Our target was a Cro/Cl family transcriptional regulator from Gammaproteobacteria, possibly just one domain of it; proteins of this family typically bind DNA. Everything I describe, structures and outcomes alike, was computed rather than measured: the binding predictions came from a model's score of the interface, and no one has shown that any of these designs binds.

The target sequence: MTPLVKNKIIHLANQSEIARRLGTKPQTVNLWFKNGVPAQKVLSLCECLEWRITPHEVAPDIYPNTNDGLPSEHLVLQVSN

The starting binder, a 68-residue minibinder: QRLTFWHDKATNTVTAIVPASLSERDKAFILAELQRLADNPSPRTAREVARALRRRLGIPVEYIPPPQ

Predicted starting complex, target first:
Amino acid sequence: MTPLVKNKIIHLANQSEIARRLGTKPQTVNLWFKNGVPAQKVLSLCECLEWRITPHEVAPDIYPNTNDGLPSEHLVLQVSN
Amino acid sequence: QRLTFWHDKATNTVTAIVPASLSERDKAFILAELQRLADNPSPRTAREVARALRRRLGIPVEYIPPPQ
């Protein structure tokens, strides 16, 4: 993950809280931040963060399009200059 | 149902995650408000956008502030 994405996730919840929501250890979550989130854990991570971060942001190599992996009830809208 | 939005200062991109059930008219309103924040990025504008979106959509709206 990029430093920008890591900082966004930490703003949404600290690693201990993420571990608690996912039923895992804080050390496991710390390894994800160092080495990358396992493919099978990307959606669970985004879900426990209430989709305030997208699978595309977490793992763009696995979810190459902006809306990939999002539940059908969610949509991304975006503007830039 | 909720709307979250944030501003990426490095790219000057404003992003929102919204309910997919919203009408095309509501999506257009949201895009216009996101554009307003991109055009004048400030905490004041972000608060005004959040207020306008809450009033128009009647759902919880959260602005995610930038990392410190």
């Amino acid at each position: 993950m990029t430093p920008l994405v890591k900082n966004k996730i930490i703003h949404l919840a600290n690693q201990s809280e993420i571990a608690r929501r996912l039923g895992t250890k804080p050390q496991t979550v710390n390894l994800w931040f160092k080495n990358g989130v396992p493919a099978q854990k990307v959606l669970s991570l985004c879900e426990c963060l209430e989709w305030r971060i997208t699978p595309h942001e977490v793992a763009p190599d696995i979810y190459p399009n902006t809306n990939d992996g999002l539940p059908s009830e969610h949509l991304v809208l975006q503007v830039s200059n | 149902q909720r709307l979250t939005f944030w501003h990426d200062k490095a790219t000057n991109t404003v992003t929102a995650i919204v309910p997919a059930s919203l009408s095309e008219r509501d999506k257009a309103f949201i895009l216009a408000e996101l554009q307003r924040l991109a055009d004048n990025p400030s905490p004041r504008t972000a608060r005004e956008v959040a207020r306008a979106l809450r009033r128009r959509l009647g759902i919880p709206v959260e602005y995610i502030p930038p990392p410190q």

Here is how the starting design sat in the model. The binder's second strand ran alongside the target strand from H74 to V79, with V14, A16 and V18 making backbone hydrogen bonds to V79, L77 and L75. Its first helix lay over the same strand, resting K27, I30 and L34 on L75, L77 and V79. On another side, I17 and T4 met the target loop around R52, where E62 formed a salt bridge. W6 lay against K8 and E57, and I64 sat against H11 and L12 on the target's helices. Each design changed one or two residues of the running best, and a change was kept only if the prediction improved.

The first swap was A20S, in the loop after the binder's second strand. A20 made a backbone hydrogen bond with E73 and touched E73 and H74. In the model, binding to the target was essentially unaffected, so A20 stayed. S20 kept the backbone bond, and its side chain added hydrogen bonds to the backbone of S72 and E73, while the contact with H74 went. Perhaps the new polar contacts merely offset the lost one.

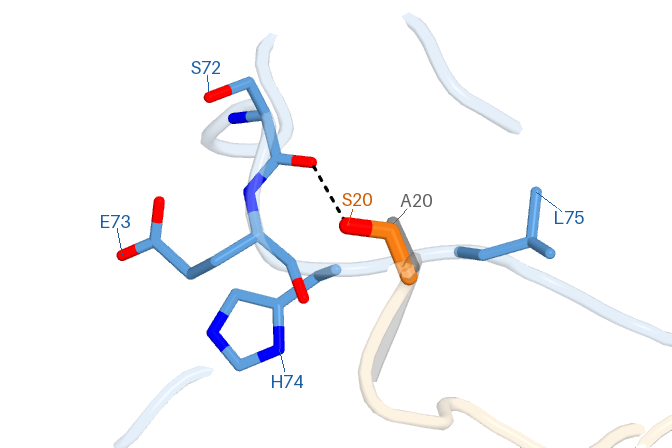
A20S, with the old side chain in gray, the new one in orange and target residues S72, E73, H74 and L75 in blue. The close-ups each come from a single predicted structure, whose polar contacts are dashed; the description keeps to bonds found in a majority of the models.

Next came E62L, on the binder's third strand, where E62 held its salt bridge with the target's R52. After the swap, the binder was predicted to show parity in affinity with the running best, and E62 was retained. L62 still lay against R52, but without the charge pairing. Contact with the carbon-rich part of the arginine side chain may have made up for the missing salt bridge.

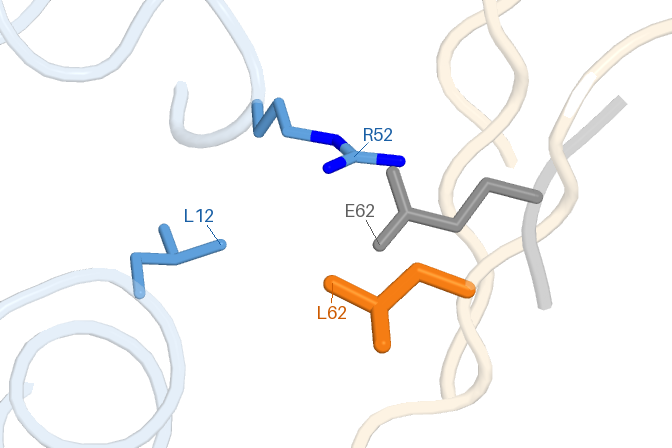
E62L, shown with target residues L12 and R52.

The next design carried K9P, in the loop between the binder's first two strands. K9 had no steady contact with the target. Computationally, the binder carrying K9P bound favorably compared with the running best, a plain gain, so P9 was carried forward. P9 had no steady contact either, so the interface doesn't explain the result. Proline does stiffen a chain, and a steadier loop is one possible reason.

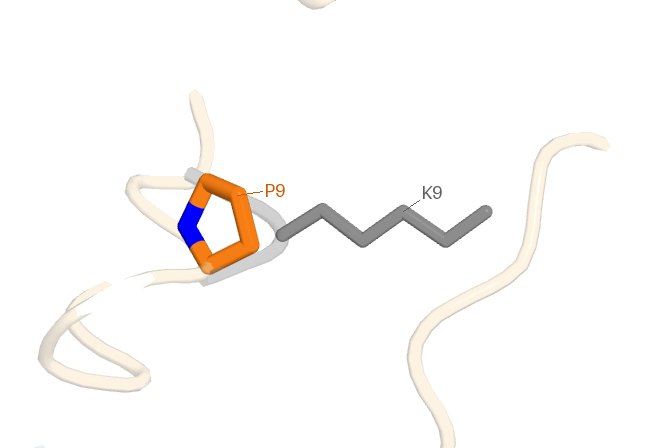
K9P, with no target residue close enough to be drawn.

Then two swaps came together, Q1R and V18H. Q1, at the start of the chain, touched nothing steadily; V18, on the second strand, paired its backbone with L75 and packed against L75 and L77. With both in place, binding was predicted to be diminished, plainly so, and neither was kept. H18 held the same listed contacts, but I17 lost R52 and K27 lost L75. A more polar ring beside two leucines may have been a poor match, though the pair can't be separated.

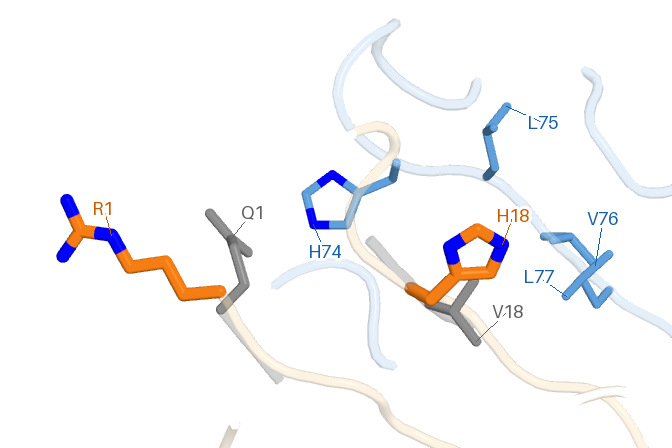
V18H and Q1R, shown with target residues H74, L75, V76 and L77.

Another pair followed: H7R on the first strand and K27R on the first helix. H7 had no steady target contact, while K27 lay against L75 and L77. The double swap was predicted to give a gain in affinity over the running best, a plain one, and both arginines were carried forward. R7 still touched nothing steadily, and R27 kept only L77. T15 picked up packing against Q78. These contacts don't account for the gain, and neither swap can claim it alone.

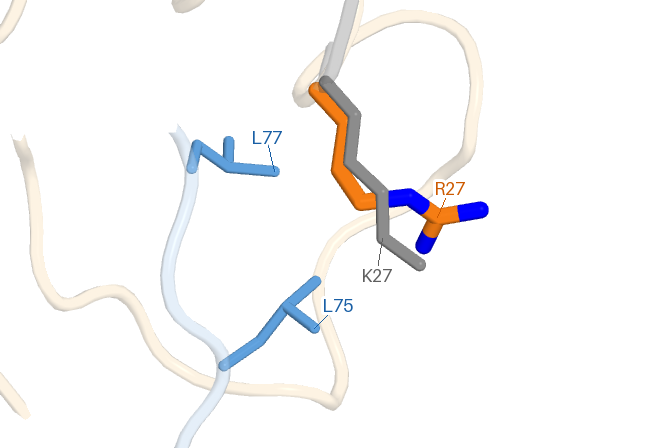
K27R, shown with target residues L75 and L77.

W6S came next, on the first strand, where W6 had its large ring against the target's K8 and E57. Computationally, the binder carrying W6S bound far more favorably than the running best, and S6 was carried forward. S6 made a hydrogen bond to K8. Nearby, T4 rested on R52, V14 on V79, and the backbone of P65 bonded to N7. A small polar side chain probably suited this charged patch better than a bulky aromatic one.

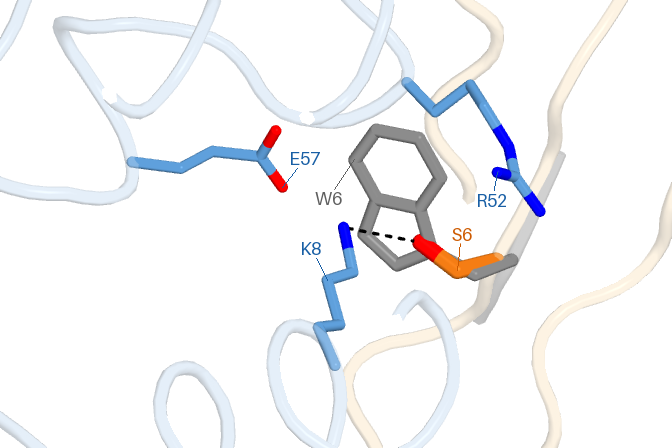
W6S, shown with target residues K8, R52 and E57.

With serine at position 6, T15H was examined on the second strand. T15 made a hydrogen bond to Q78 and packed against it. Binding to the target was predicted to be about the same, so T15 stayed. H15 turned to E57 for its hydrogen bond and also touched V76 and Q78; Q35 gained packing on V79 as V14 lost it. The larger ring reached more of the target, but these exchanges may roughly have balanced.

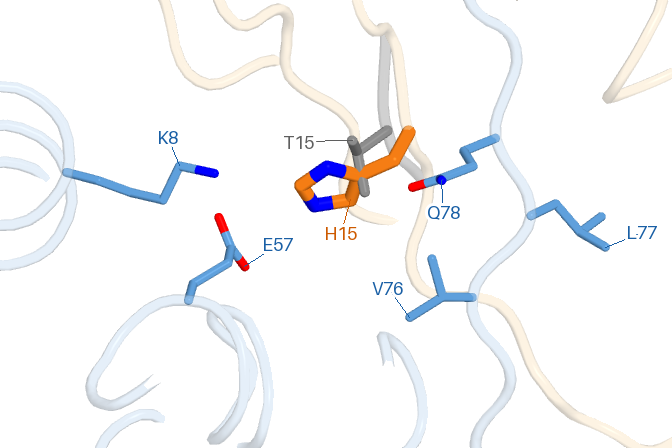
T15H, shown with target residues K8, E57, V76, L77 and Q78.

We returned to position 20 with A20M. As before, A20 had its backbone bond with E73 and light packing on E73 and H74. After the swap, the binder was predicted to show parity with the running best, and alanine was kept again. M20 held the backbone bond and E73, but exchanged H74 for L75, while R27 shifted from L77 to L75. The longer greasy side chain found a leucine, perhaps at the cost of contacts nearby.

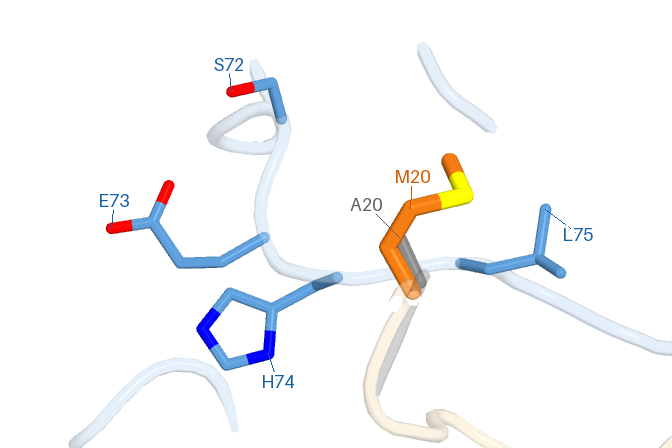
A20M, shown with target residues S72, E73, H74 and L75.

The next swap was P66E, in the loop near the end of the binder, where P66 only grazed the target's N7. Computationally, the binder carrying P66E bound comparably to the running best, so the proline stayed. E66 had the same glancing contact with N7. With so little touching the target here, a change from proline to a charged residue probably had little to act on.

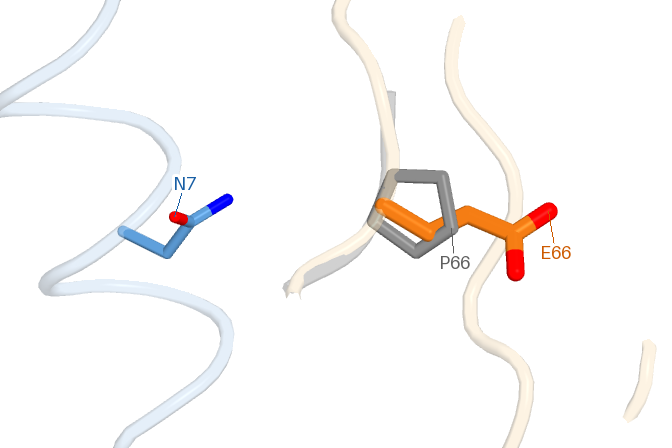
P66E, shown with target residue N7.

I64K moved us to the third strand. I64 sat against K8, H11 and L12, on the target's helices. Binding was predicted to be greatly diminished by this swap, and I64 was kept. K64 had no steady contact with the target at all. Elsewhere, V14 lost V79, I17 lost I53, and Q35 lost its hydrogen bond to N81. A positive charge near the target's own lysine, in place of a greasy side chain, is the likely problem.

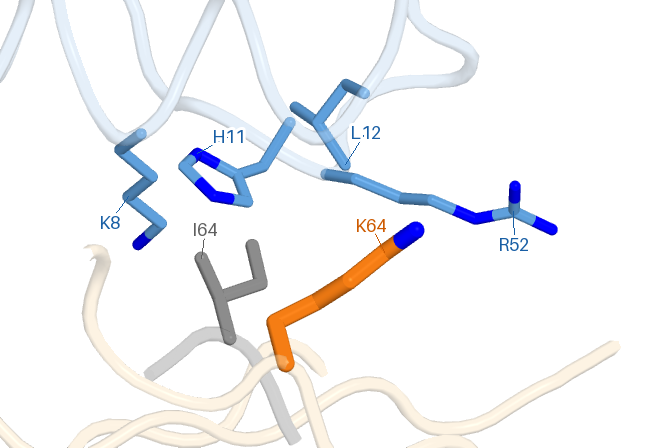
I64K, shown with target residues K8, H11, L12 and R52.

The next design paired V18A with A28E. V18 was still bonded to L75 through its backbone and packed on L75 and L77; A28, on the first helix, had no steady contact. The pair was predicted to leave affinity level with the running best, and neither swap was adopted. A18 kept the backbone bond but lost the side-chain packing, while R27 gained contact with L75. That contact may have covered some of the loss, but the effects of the two swaps can't be told apart.

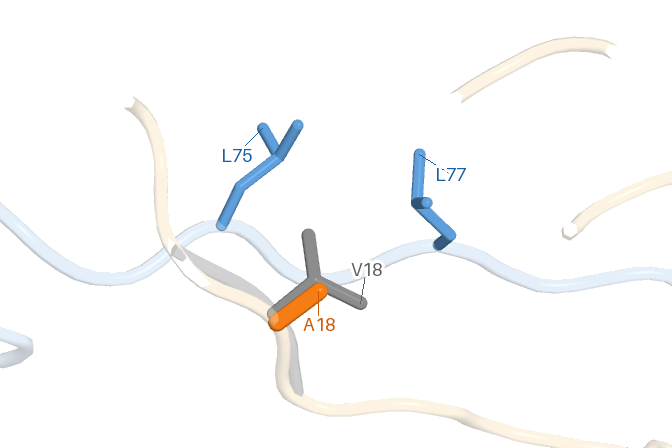
V18A, shown with target residues L75 and L77.

Another double followed, P9A with A16Q. P9 grazed the target's L4 at most, and A16, mid-strand, made its backbone hydrogen bond with L77. Computationally, this binder bound unfavorably compared with the running best, a plain loss, and both original residues stayed. Q16 kept the backbone bond. Still, R2 lost its salt bridge with E50, and V14 lost V79. The longer side chain at 16 may have disturbed its surroundings, but losing P9 could have contributed too.

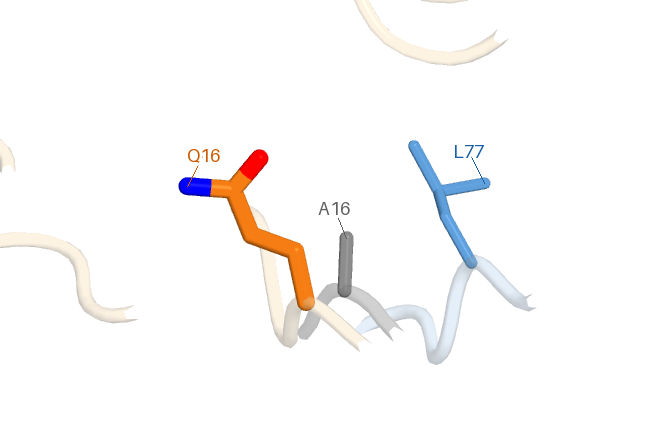
A16Q, shown with target residue L77.

R27L then tested the helix position again, where R27 lay against L77. Binding was predicted to be essentially unchanged, so arginine remained. L27 packed on L75 instead. N12 gained a hydrogen bond to N81, and the side chain of Q35 bonded to the backbone of S80 rather than to N81, while V14 and L34 each lost a contact. A greasy side chain can also meet a leucine, which may be why the swap was tolerated.

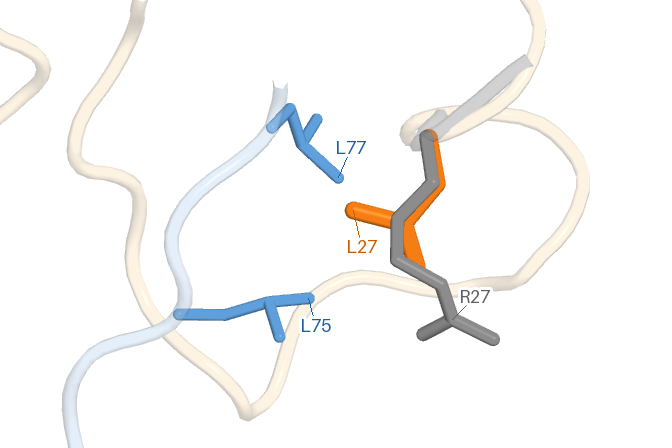
R27L, shown with target residues L75 and L77.

Next was I17E, on the second strand. I17 packed against R52, I53 and T54 in the target loop. After the swap, the binder was predicted to show a large loss in affinity relative to the running best, and isoleucine stayed. E17 formed a salt bridge with K8 and still touched T54, but it sat near the target's E57, a like charge, and T4 lost R52. The new salt bridge apparently didn't repay the lost greasy packing.

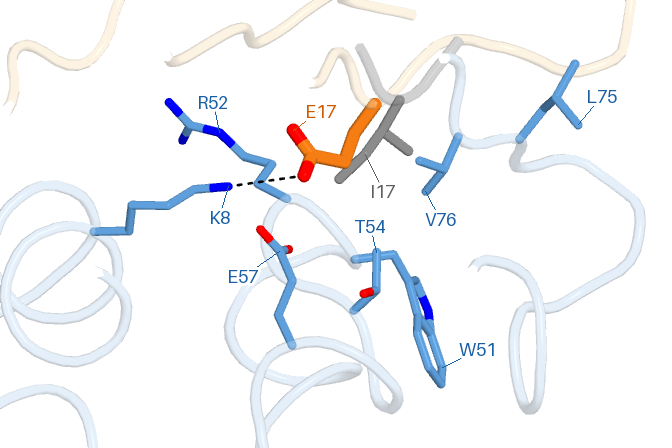
I17E, shown with target residues K8, W51, R52, T54, E57, L75 and V76.

A16V revisited the middle of that strand, where A16 offered its backbone bond to L77 and little else. Computationally, the binder carrying A16V bound less well than the running best, by a plain margin, and alanine was retained. V16 kept the bond and even added packing on L77. But R2 lost its salt bridge with E50, and I17 lost I53. The extra bulk may have cost more around it than it gained.

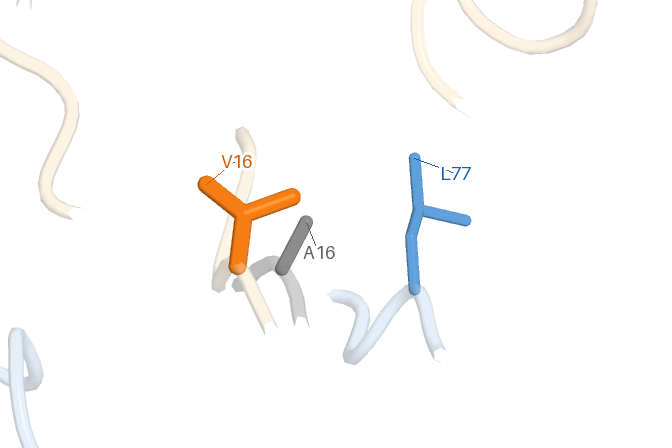
A16V, shown with target residue L77.

Then came I64N, back on the third strand, with I64 against K8, H11 and L12. Binding was predicted to be greatly diminished, and I64 stayed. N64 still touched K8 and H11, but no longer L12. An uncharged side chain had been tried this time, so charge alone can't explain the losses at this position; swapping a greasy side chain for a polar one is the simpler reading.

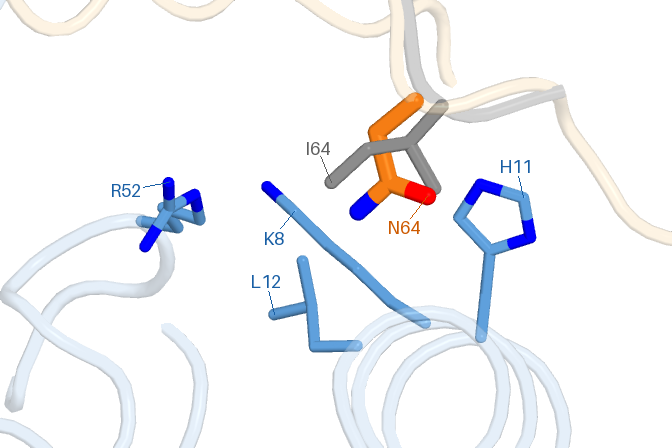
I64N, shown with target residues K8, H11, L12 and R52.

That leaves the overall best as the design carrying K9P, H7R, K27R and W6S, predicted to bind far better than the start: QRLTFSRDPATNTVTAIVPASLSERDRAFILAELQRLADNPSPRTAREVARALRRRLGIPVEYIPPPQ

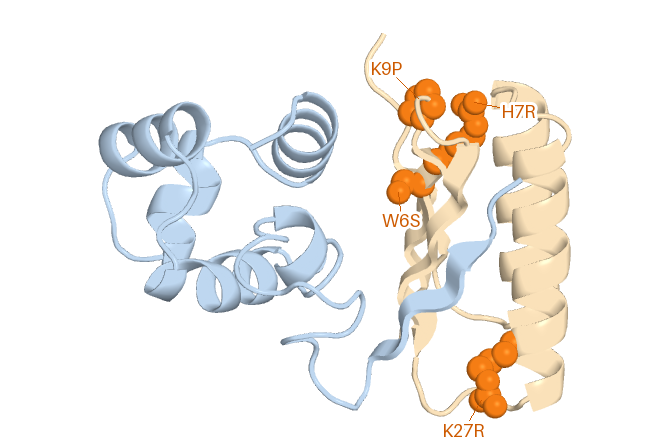
The whole complex, target in pale blue and binder in pale orange, with the side chains that differ from the start as orange spheres.

So what does this target seem to want? The predictions favor greasy side chains at two positions above all. Isoleucine at 64, against K8, H11 and L12, was far better than lysine or asparagine, and isoleucine at 17, against the R52 to T54 loop, was far better than glutamate. At position 6, near K8 and E57, they favor a small polar serine over tryptophan.

Along the strand pairing, they favor keeping alanine at 16: valine there was worse alone, and glutamine was worse alongside P9A. At 18, histidine came with a loss and alanine with parity, but each had a partner swap, so caution about polar groups there is only tentative.

Other positions looked forgiving. Position 20 accepted serine or methionine, 15 accepted histidine, 62 accepted leucine despite the lost salt bridge, and 66 accepted glutamate. At 27, arginine and leucine scored alike, while arginine's advantage over lysine can't be separated from H7R. Proline at 9 helped without a steady contact, a reminder that not every predicted gain can be read from the interface.

For a new binder, then, the predictions favor pairing a strand with L75 to V79, placing greasy side chains over H11 and L12 and beside the R52 loop, and keeping residues small where the strand is crowded. They advise against putting a charge or a polar group where those isoleucines sit, or a bulky ring beside K8 and E57.